Designing a minibinder for an Asgard Ssb-like OB fold

The site posed a problem of mixed chemistry: exposed aromatic rings lay among small polar side chains on a set of strands, bordered by loops bearing arginine and lysine. A binder had to cover the rings while accommodating their polar and charged neighbours. The target was an Asgard group protein containing an Ssb-like OB fold, a fold typical of single-stranded DNA binding proteins.

Target sequence: MPTNICDIQPNTNVDIKARVLMMQPPRTVRSKQGSPLQVAEAILGDSTGRIPLTLWQKQIYLVKVGNVVEITSAYASSFQGITRITLGRTGRLKVIEDPEFPTLHDLLQEIREEDDD

Starting minibinder, 73 residues: DEYFDELMDLQDEYMERYGKEGSEIYGFVLPLMMDPDIVVDLRAFGRIFKEALEEGMSGAEVRRRILEVLAQQ

Structure prediction before any mutation:
Amino acid sequence: MPTNICDIQPNTNVDIKARVLMMQPPRTVRSKQGSPLQVAEAILGDSTGRIPLTLWQKQIYLVKVGNVVEITSAYASSFQGITRITLGRTGRLKVIEDPEFPTLHDLLQEIREEDDD
Amino acid sequence: DEYFDELMDLQDEYMERYGKEGSEIYGFVLPLMMDPDIVVDLRAFGRIFKEALEEGMSGAEVRRRILEVLAQQ
């Protein structure tokens, strides 16, 4: 069973189902040893929270904003108190169809619940 | 390309073995790799993680070694 985003513990491997809420344009990493490398950050969301996912190279092109993804064995890490995930060597990502998963609109509107007046 | 794959494998193993300290090192390295003004020496970074895994290097020492590589450029 996938873990709710709000329950993800750093320093663990996690399985999640989430919608891609936003994605930064790919950025180039320069290296001494070869061709430029590509990296991008996606923001994933479910009804419990949001989490950044770091995507490298061809992983960047596996997803687009609005997709629902199943991710297995991604690694959760902590950086300055903020939890992030990466696929790493064990992670797998699959775009799926799930019409019952919360919509992009609903997940982007979760902050409105705090305005409950 | 092969150096990037090796570096990422070594970083992943370091994170898995060293828990919180490993995660903090990953978070230290990632912004450096994404900095447009930095040229990353993938082989040297890989050697640092490989030595850390073989010899039990502290996170502070890993950071110091990475900064030394950047300063040599």
């Amino acid at each position: 069973m996938p873990t709710n985003i709000c329950d993800i513990q750093p320093n663990t491997n996690v399985d999640i189902k989430a919608r891609v809420l936003m994605m930064q344009p790919p950025r180039t990493v320069r290296s001494k040893q070869g061709s430029p490398l590509q990296v991008a950050e996606a923001i994933l969301g479910d009804s419990t929270g949001r989490i950044p996912l770091t995507l490298w190279q061809k992983q960047i092109y596996l997803v687009k904003v609005g997709n629902v993804v199943e991710i297995t064995s991604a690694y959760a890490s902590s950086f300055q108190g903020i939890t992030r995930i990466t696929l790493g060597r064990t992670g797998r990502l699959k775009v799926i169809e799930d019409p019952e998963f919360p919509t992009l609109h609903d997940l982007l509107q979760e902050i409105r619940e705090e305005d409950d007046d | 390309d092969e150096y990037f794959d090796e570096l990422m494998d070594l970083q992943d193993e370091y994170m898995e073995r060293y828990g919180k300290e490993g995660s903090e090192i990953y978070g230290f390295v990632l912004p450096l790799m994404m900095d447009p003004d930095i040229v990353v020496d993938l082989r040297a970074f890989g050697r640092i993680f490989k030595e850390a895994l073989e010899e039990g290097m502290s996170g502070a020492e890993v950071r110091r070694r990475i900064l030394e590589v950047l300063a040599q450029q």

All structures were computed, and each outcome came from comparing predicted interfaces, with nothing measured. Every mutant was made from the parent sequence, meaning the best binder up to that point.

1. G27A+D41G was predicted to bind the target far more weakly. Binder D41 had formed a salt bridge with target K32 and a hydrogen bond with target Q33, while G27 only grazed target F79. The mutant could not be placed reliably. Losing the acid and loosening its loop may have been responsible, though neither edit was tested alone.

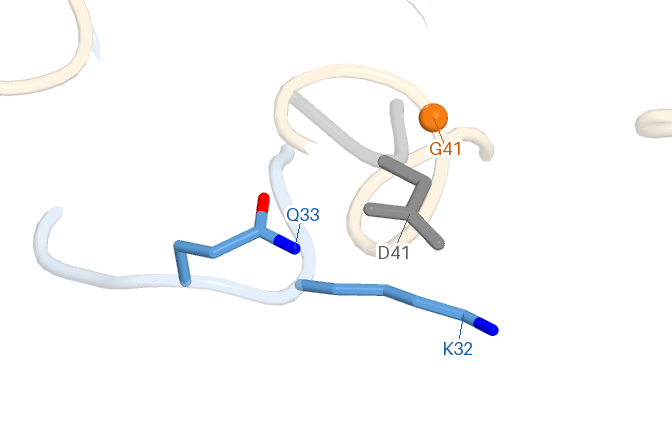
D41G beside target K32 and Q33, overlaid on the parent pose, with the old side chain gray, the new residue orange and target residues blue. Dashes in these pictures mark polar contacts in a single prediction; only those that persist from model to model count as bonds in the text.

2. With V39Y+R43Y, modelled binding dropped sharply. Binder V39 had rested against the target loop at R30, S31 and K32, and binder R43 against target Q33. No dependable pose emerged, possibly because bulky rings fitted poorly along this loop.

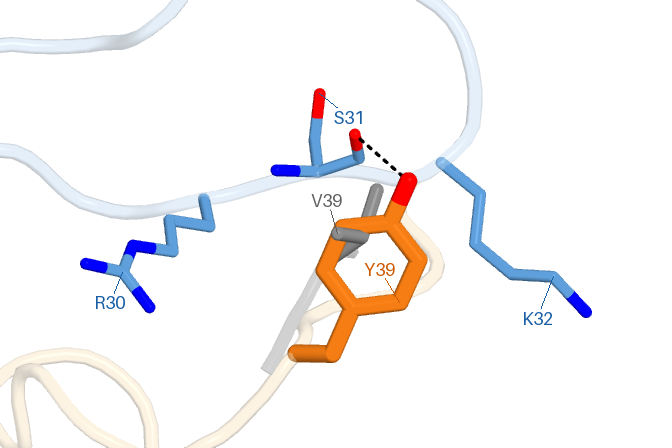
V39Y with target R30, S31 and K32.

3. G27E+L30Q+P36Y was likely a setback. Binder E27 gained a hydrogen bond to the backbone of target S78, and Y36 engaged target R27 and R30. However, L30 in helix 2 had covered target T54 and W56, whereas glutamine only brushed the tryptophan. That loss may have outweighed the gains.

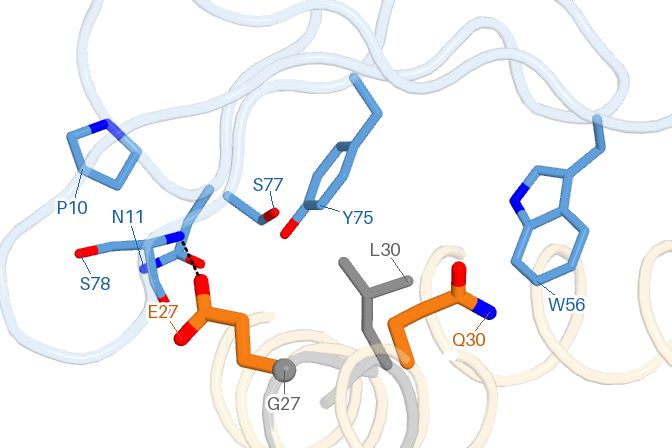
G27E+L30Q near target W56, S77 and S78, with the parent overlaid on the mutant's pose.

4. All told, Y3R+F4L+K20M bound far more weakly in the prediction, with no trustworthy placement. In helix 1, Y3 had leaned on target Q33, and F4 had nestled among target L37, W56 and Q57. Binder K20 had hardly reached target N11, so removing the aromatic rings seemed the likelier cause.

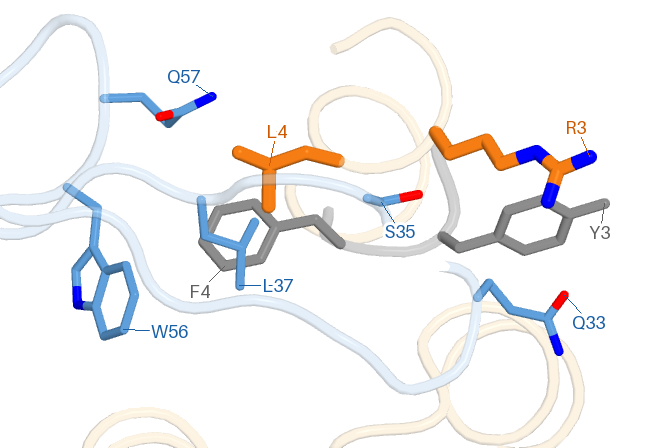
Y3R+F4L with target Q33, L37, W56 and Q57.

5. F4W+M15D sent predicted binding steeply down, and the pose became uncertain. The edits enlarged the binder ring beside target W56 and put an acid where methionine had lain against target Y75. Either crowding or the loss of nonpolar cover could have done the damage.

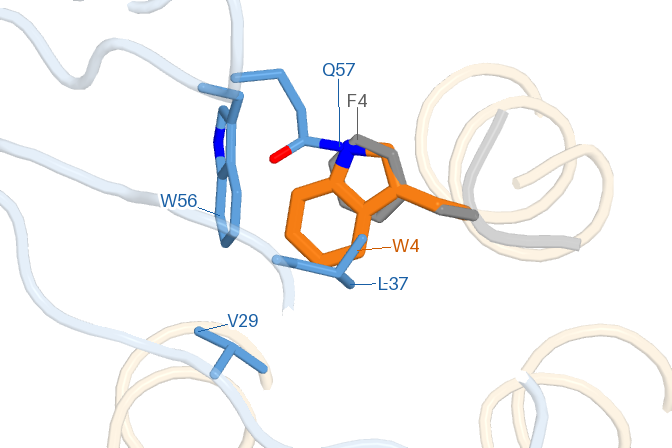
F4W overlaid on the parent pose, with target V29, L37, W56 and Q57.

6. M8A+E24Q was likely a major setback. Binder M8 had reached from helix 1 to target W56, while E24 only skimmed target S78. The mutant had no reliable pose to inspect, but alanine was plausibly too short to help cover the tryptophan.

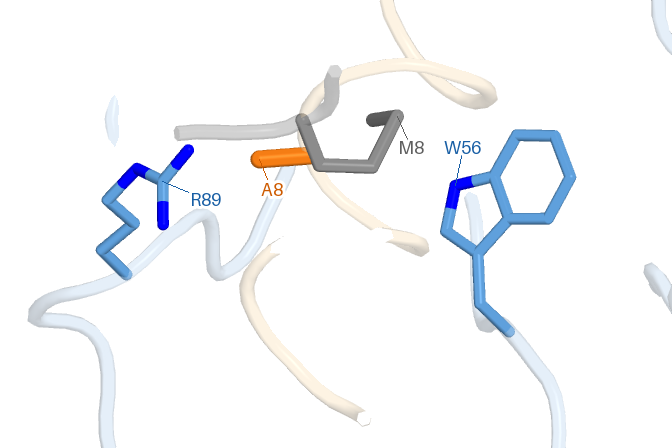
M8A with target W56 and R89.

7. The F4W+S23Y+P36W mutant was expected to bind more weakly. Binder F4 had sat against target W56, S23 had hydrogen bonded to target N11 and Y75, and P36 had lain just at the edge of target R27 and R30. Any of the larger rings might have disturbed the fit, and the unresolved placement left the cause open.

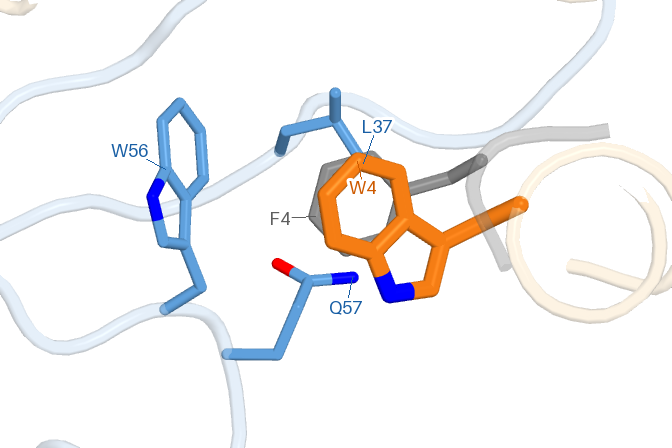
F4W with target L37, W56 and Q57.

8. With D12T+M15F, computed binding fell. Binder F15 kept methionine's contact with target Y75 and added a hydrogen bond through its own backbone. T12, however, scarcely met target G88 and R89, and lost the hydrogen bond that aspartate had made to the R89 backbone. The looser hold on that loop was the more apparent cost.

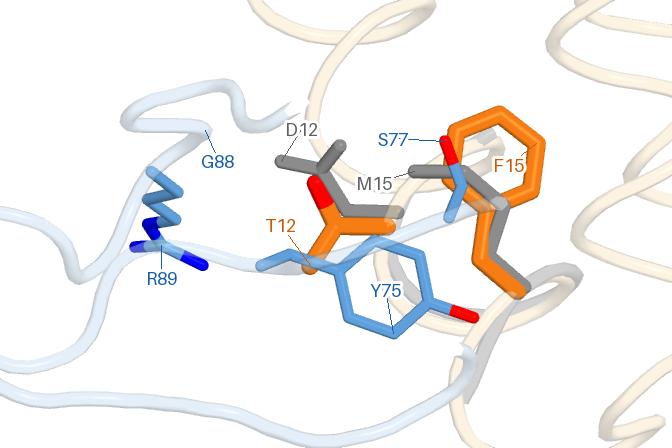
D12T+M15F with target Y75, G88 and R89.

9. M15K+R43F was probably a step backward. Binder K15 still lay against target Y75, and F43 against target Q33, with small shifts in packing elsewhere. The contacts did not explain the decline.

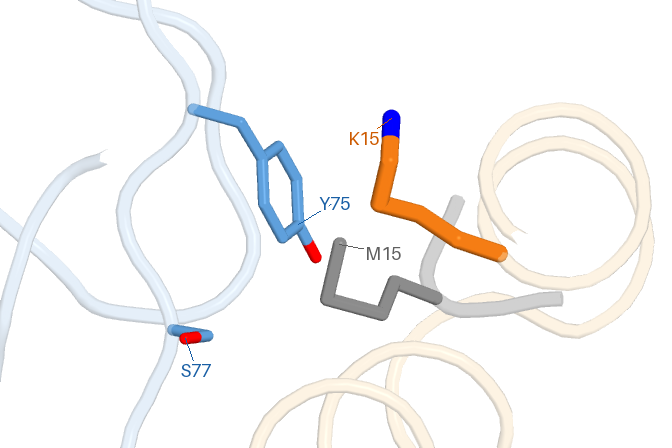
M15K with target Y75 and S77.

10. Overall, K20Y+E24D+L30K was predicted to bind far more weakly, and it could not be positioned with confidence. Binder K20 and E24 had been marginal to the interface, whereas L30 had covered target T54 and W56. Lysine there would have brought positive charge near target R84, a plausible source of repulsion.

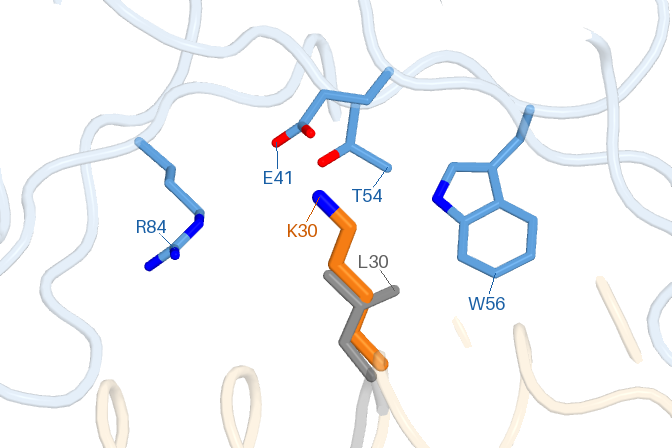
L30K overlaid on the parent pose, with target E41, T54, W56 and R84.

11. With L30E+D37K+V39I, modelled binding rose, and this mutant became the parent sequence. Binder E30 kept leucine's packing against target T54 and W56, while adding hydrogen bonds to target W56 and T86 and a salt bridge to R84. Binder K37 made no lasting contact, and I39 touched the same residues as valine. Glutamate was thus the likeliest contributor, offering a complementary charge that glutamine and lysine had lacked, although no mutant isolated it.

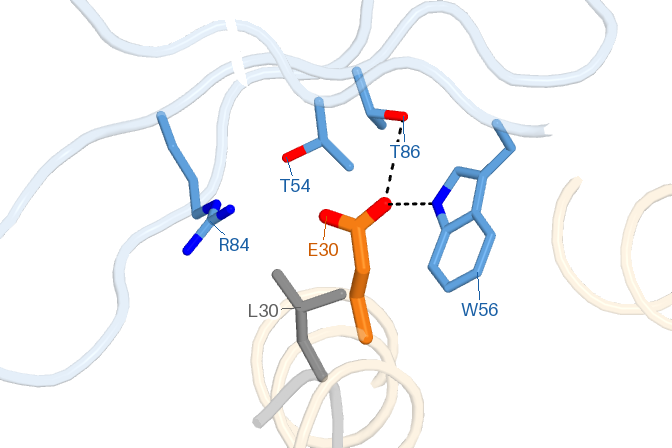
L30E with target T54, W56, R84 and T86.

12. D41E+L42K was likely a severe setback. Binder D41 had held target K32 and Q33, and L42 had fitted against target S31 and L37. No credible pose remained. The longer acid may have been misaligned, or lysine may have suited neither the leucine contact nor the basic loop.

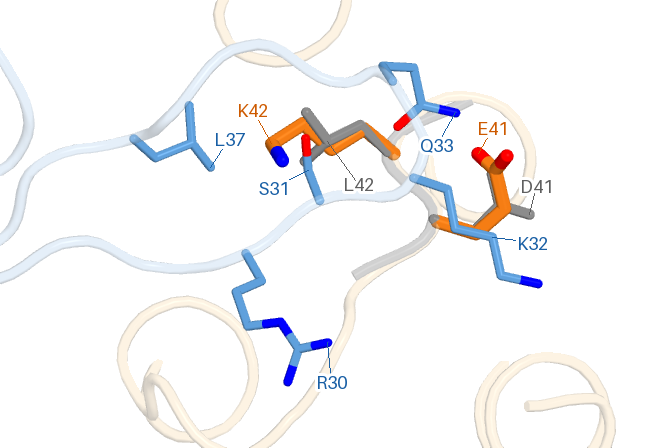
D41E+L42K overlaid on the parent pose, with target S31, K32, Q33 and L37.

13. On balance, D12E+P31Y bound more strongly in the prediction, and both edits were carried forward. Binder E12 kept the hydrogen bond to the backbone of target R89 and added a salt bridge to its side chain, presumably through longer reach. Y31 replaced proline against target F79, which binder F28 now also touched. Binder E30 exchanged its hydrogen bond to target W56 for one to T54. Either edit could have supplied the gain.

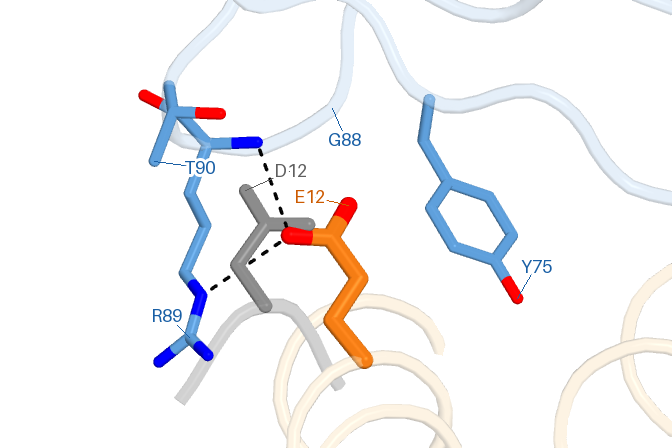
D12E with target Y75, G88, R89 and T90.

14. With E12A+Y26K, predicted binding dropped a long way. Alanine gave up the contacts with target G88 and R89, and binder position 26 moved from target S77 and T86 to Y75. Binder E16 also lost its salt bridge to target R89, and E30 lost target T54. A new salt bridge from binder D9 to target R89 apparently did not compensate.

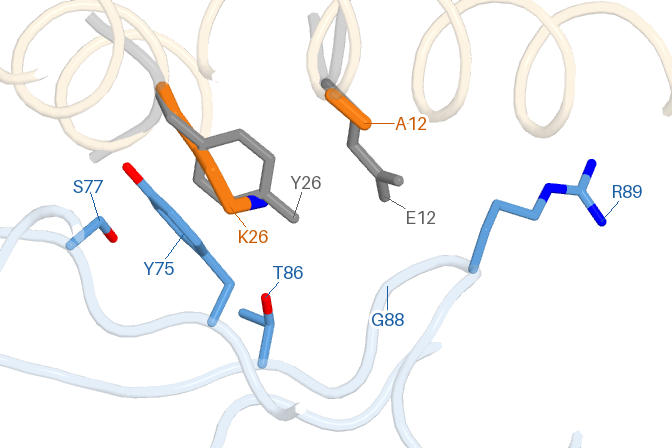
E12A+Y26K with target Y75, S77, T86, G88 and R89.

15. M33D+L42A was likely a large loss, with no reliable docking arrangement. Binder M33 had covered target V29 and W56, and L42 had lain along target S31 and Q33. Putting an acid against that nonpolar patch and shortening the leucine probably both removed useful packing.

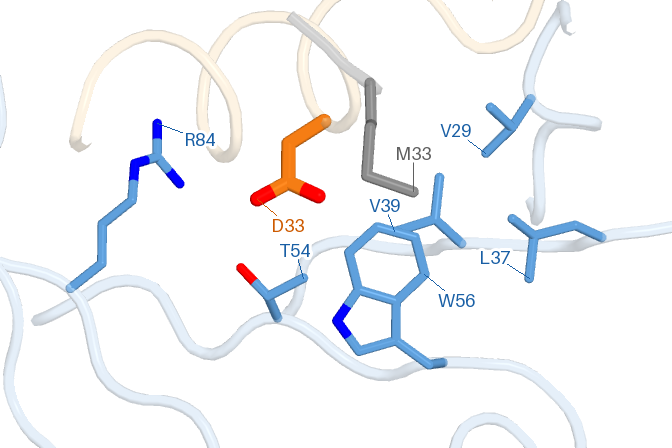
M33D overlaid on the parent pose, with target V29, L37, V39 and W56.

16. The F4Y+G19A mutant was computed to bind far more weakly. Binder Y4 still met target L37 and W56, and A19, like glycine, only grazed target N11. Elsewhere, binder L42 lost its packing against target Q33, while D9 gained a salt bridge to target R89. These modest changes did not account for so large a drop.

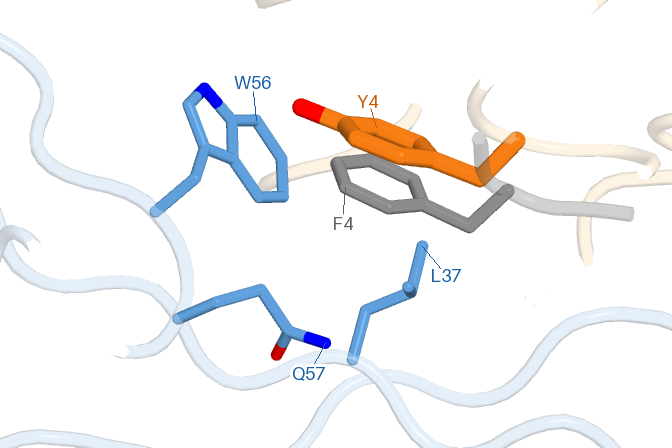
F4Y with target L37, W56 and Q57.

17. With Q11A+E16R, modelled binding rose, and both edits were kept. Binder position 11 had no persistent target contact before or after. R16 gave up glutamate's salt bridge to target R89, instead hydrogen bonding to target N13 and lying against Y75. Binder G19 and S23 gained hydrogen bonds to target N11, and M8 met target W56, although E12 lost its salt bridge. The new contacts may have outweighed the lost ion pairs, and alanine may have steadied the helix.

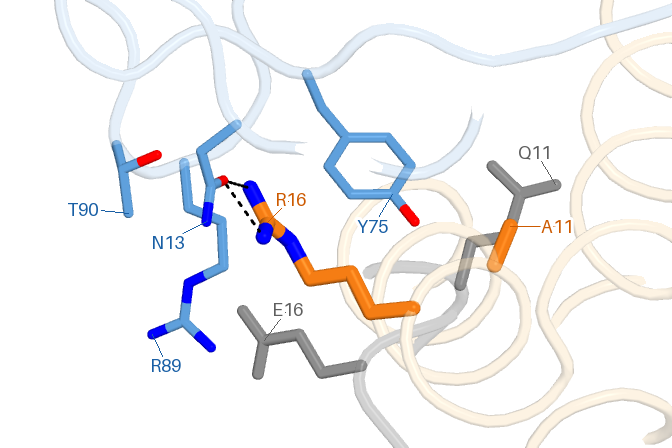
Q11A+E16R with target N13, Y75, R89 and T90.

Mutant 17 was the best design overall, carrying Q11A+D12E+E16R+L30E+P31Y+D37K+V39I. It was predicted to be far better than the start, and its interface was modelled with confidence.

Final sequence: DEYFDELMDLAEEYMRRYGKEGSEIYGFVEYLMMDPKIIVDLRAFGRIFKEALEEGMSGAEVRRRILEVLAQQ

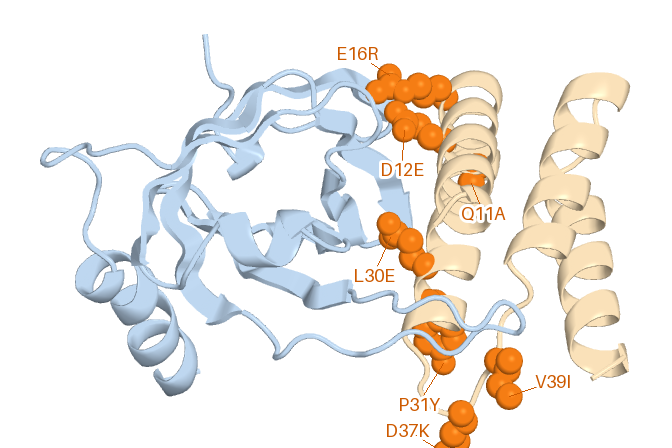
The final complex, with the target pale blue, the binder pale orange and side chains that differ from the start as orange spheres.

The predictions favored nonpolar cover for target W56, supplied by binder F4, M8 and M33, with M15 against target Y75. Beside the tryptophan they favored glutamate at binder position 30, whose packing persisted in the final model although its salt bridge and hydrogen bonds did not. Around this centre, the preferred binder had E12 hydrogen bonded to the backbone of target R89, R16 reaching target N13 and Y75, and a small polar S23 by target N11. Binder aromatics covered target T86 (Y26) and F79 (F28 and Y31). The target loop from R30 to Q33 was held by backbone pairing with binder V40, aliphatic side chains at positions 39 and 42, and aspartate at 41.

The predictions disfavored mutants that replaced binder F4, even with another aromatic, shortened positions 8, 12 or 42, altered D41, or put large rings at 23 or 39. The same held for aspartate at 15 or 33 and lysine at 15, 26, 30 or 42. Because every mutant combined edits, these preferences remained inferences, but they suggested preserving the nonpolar packing first and adding charge only where a specific partner lay within reach.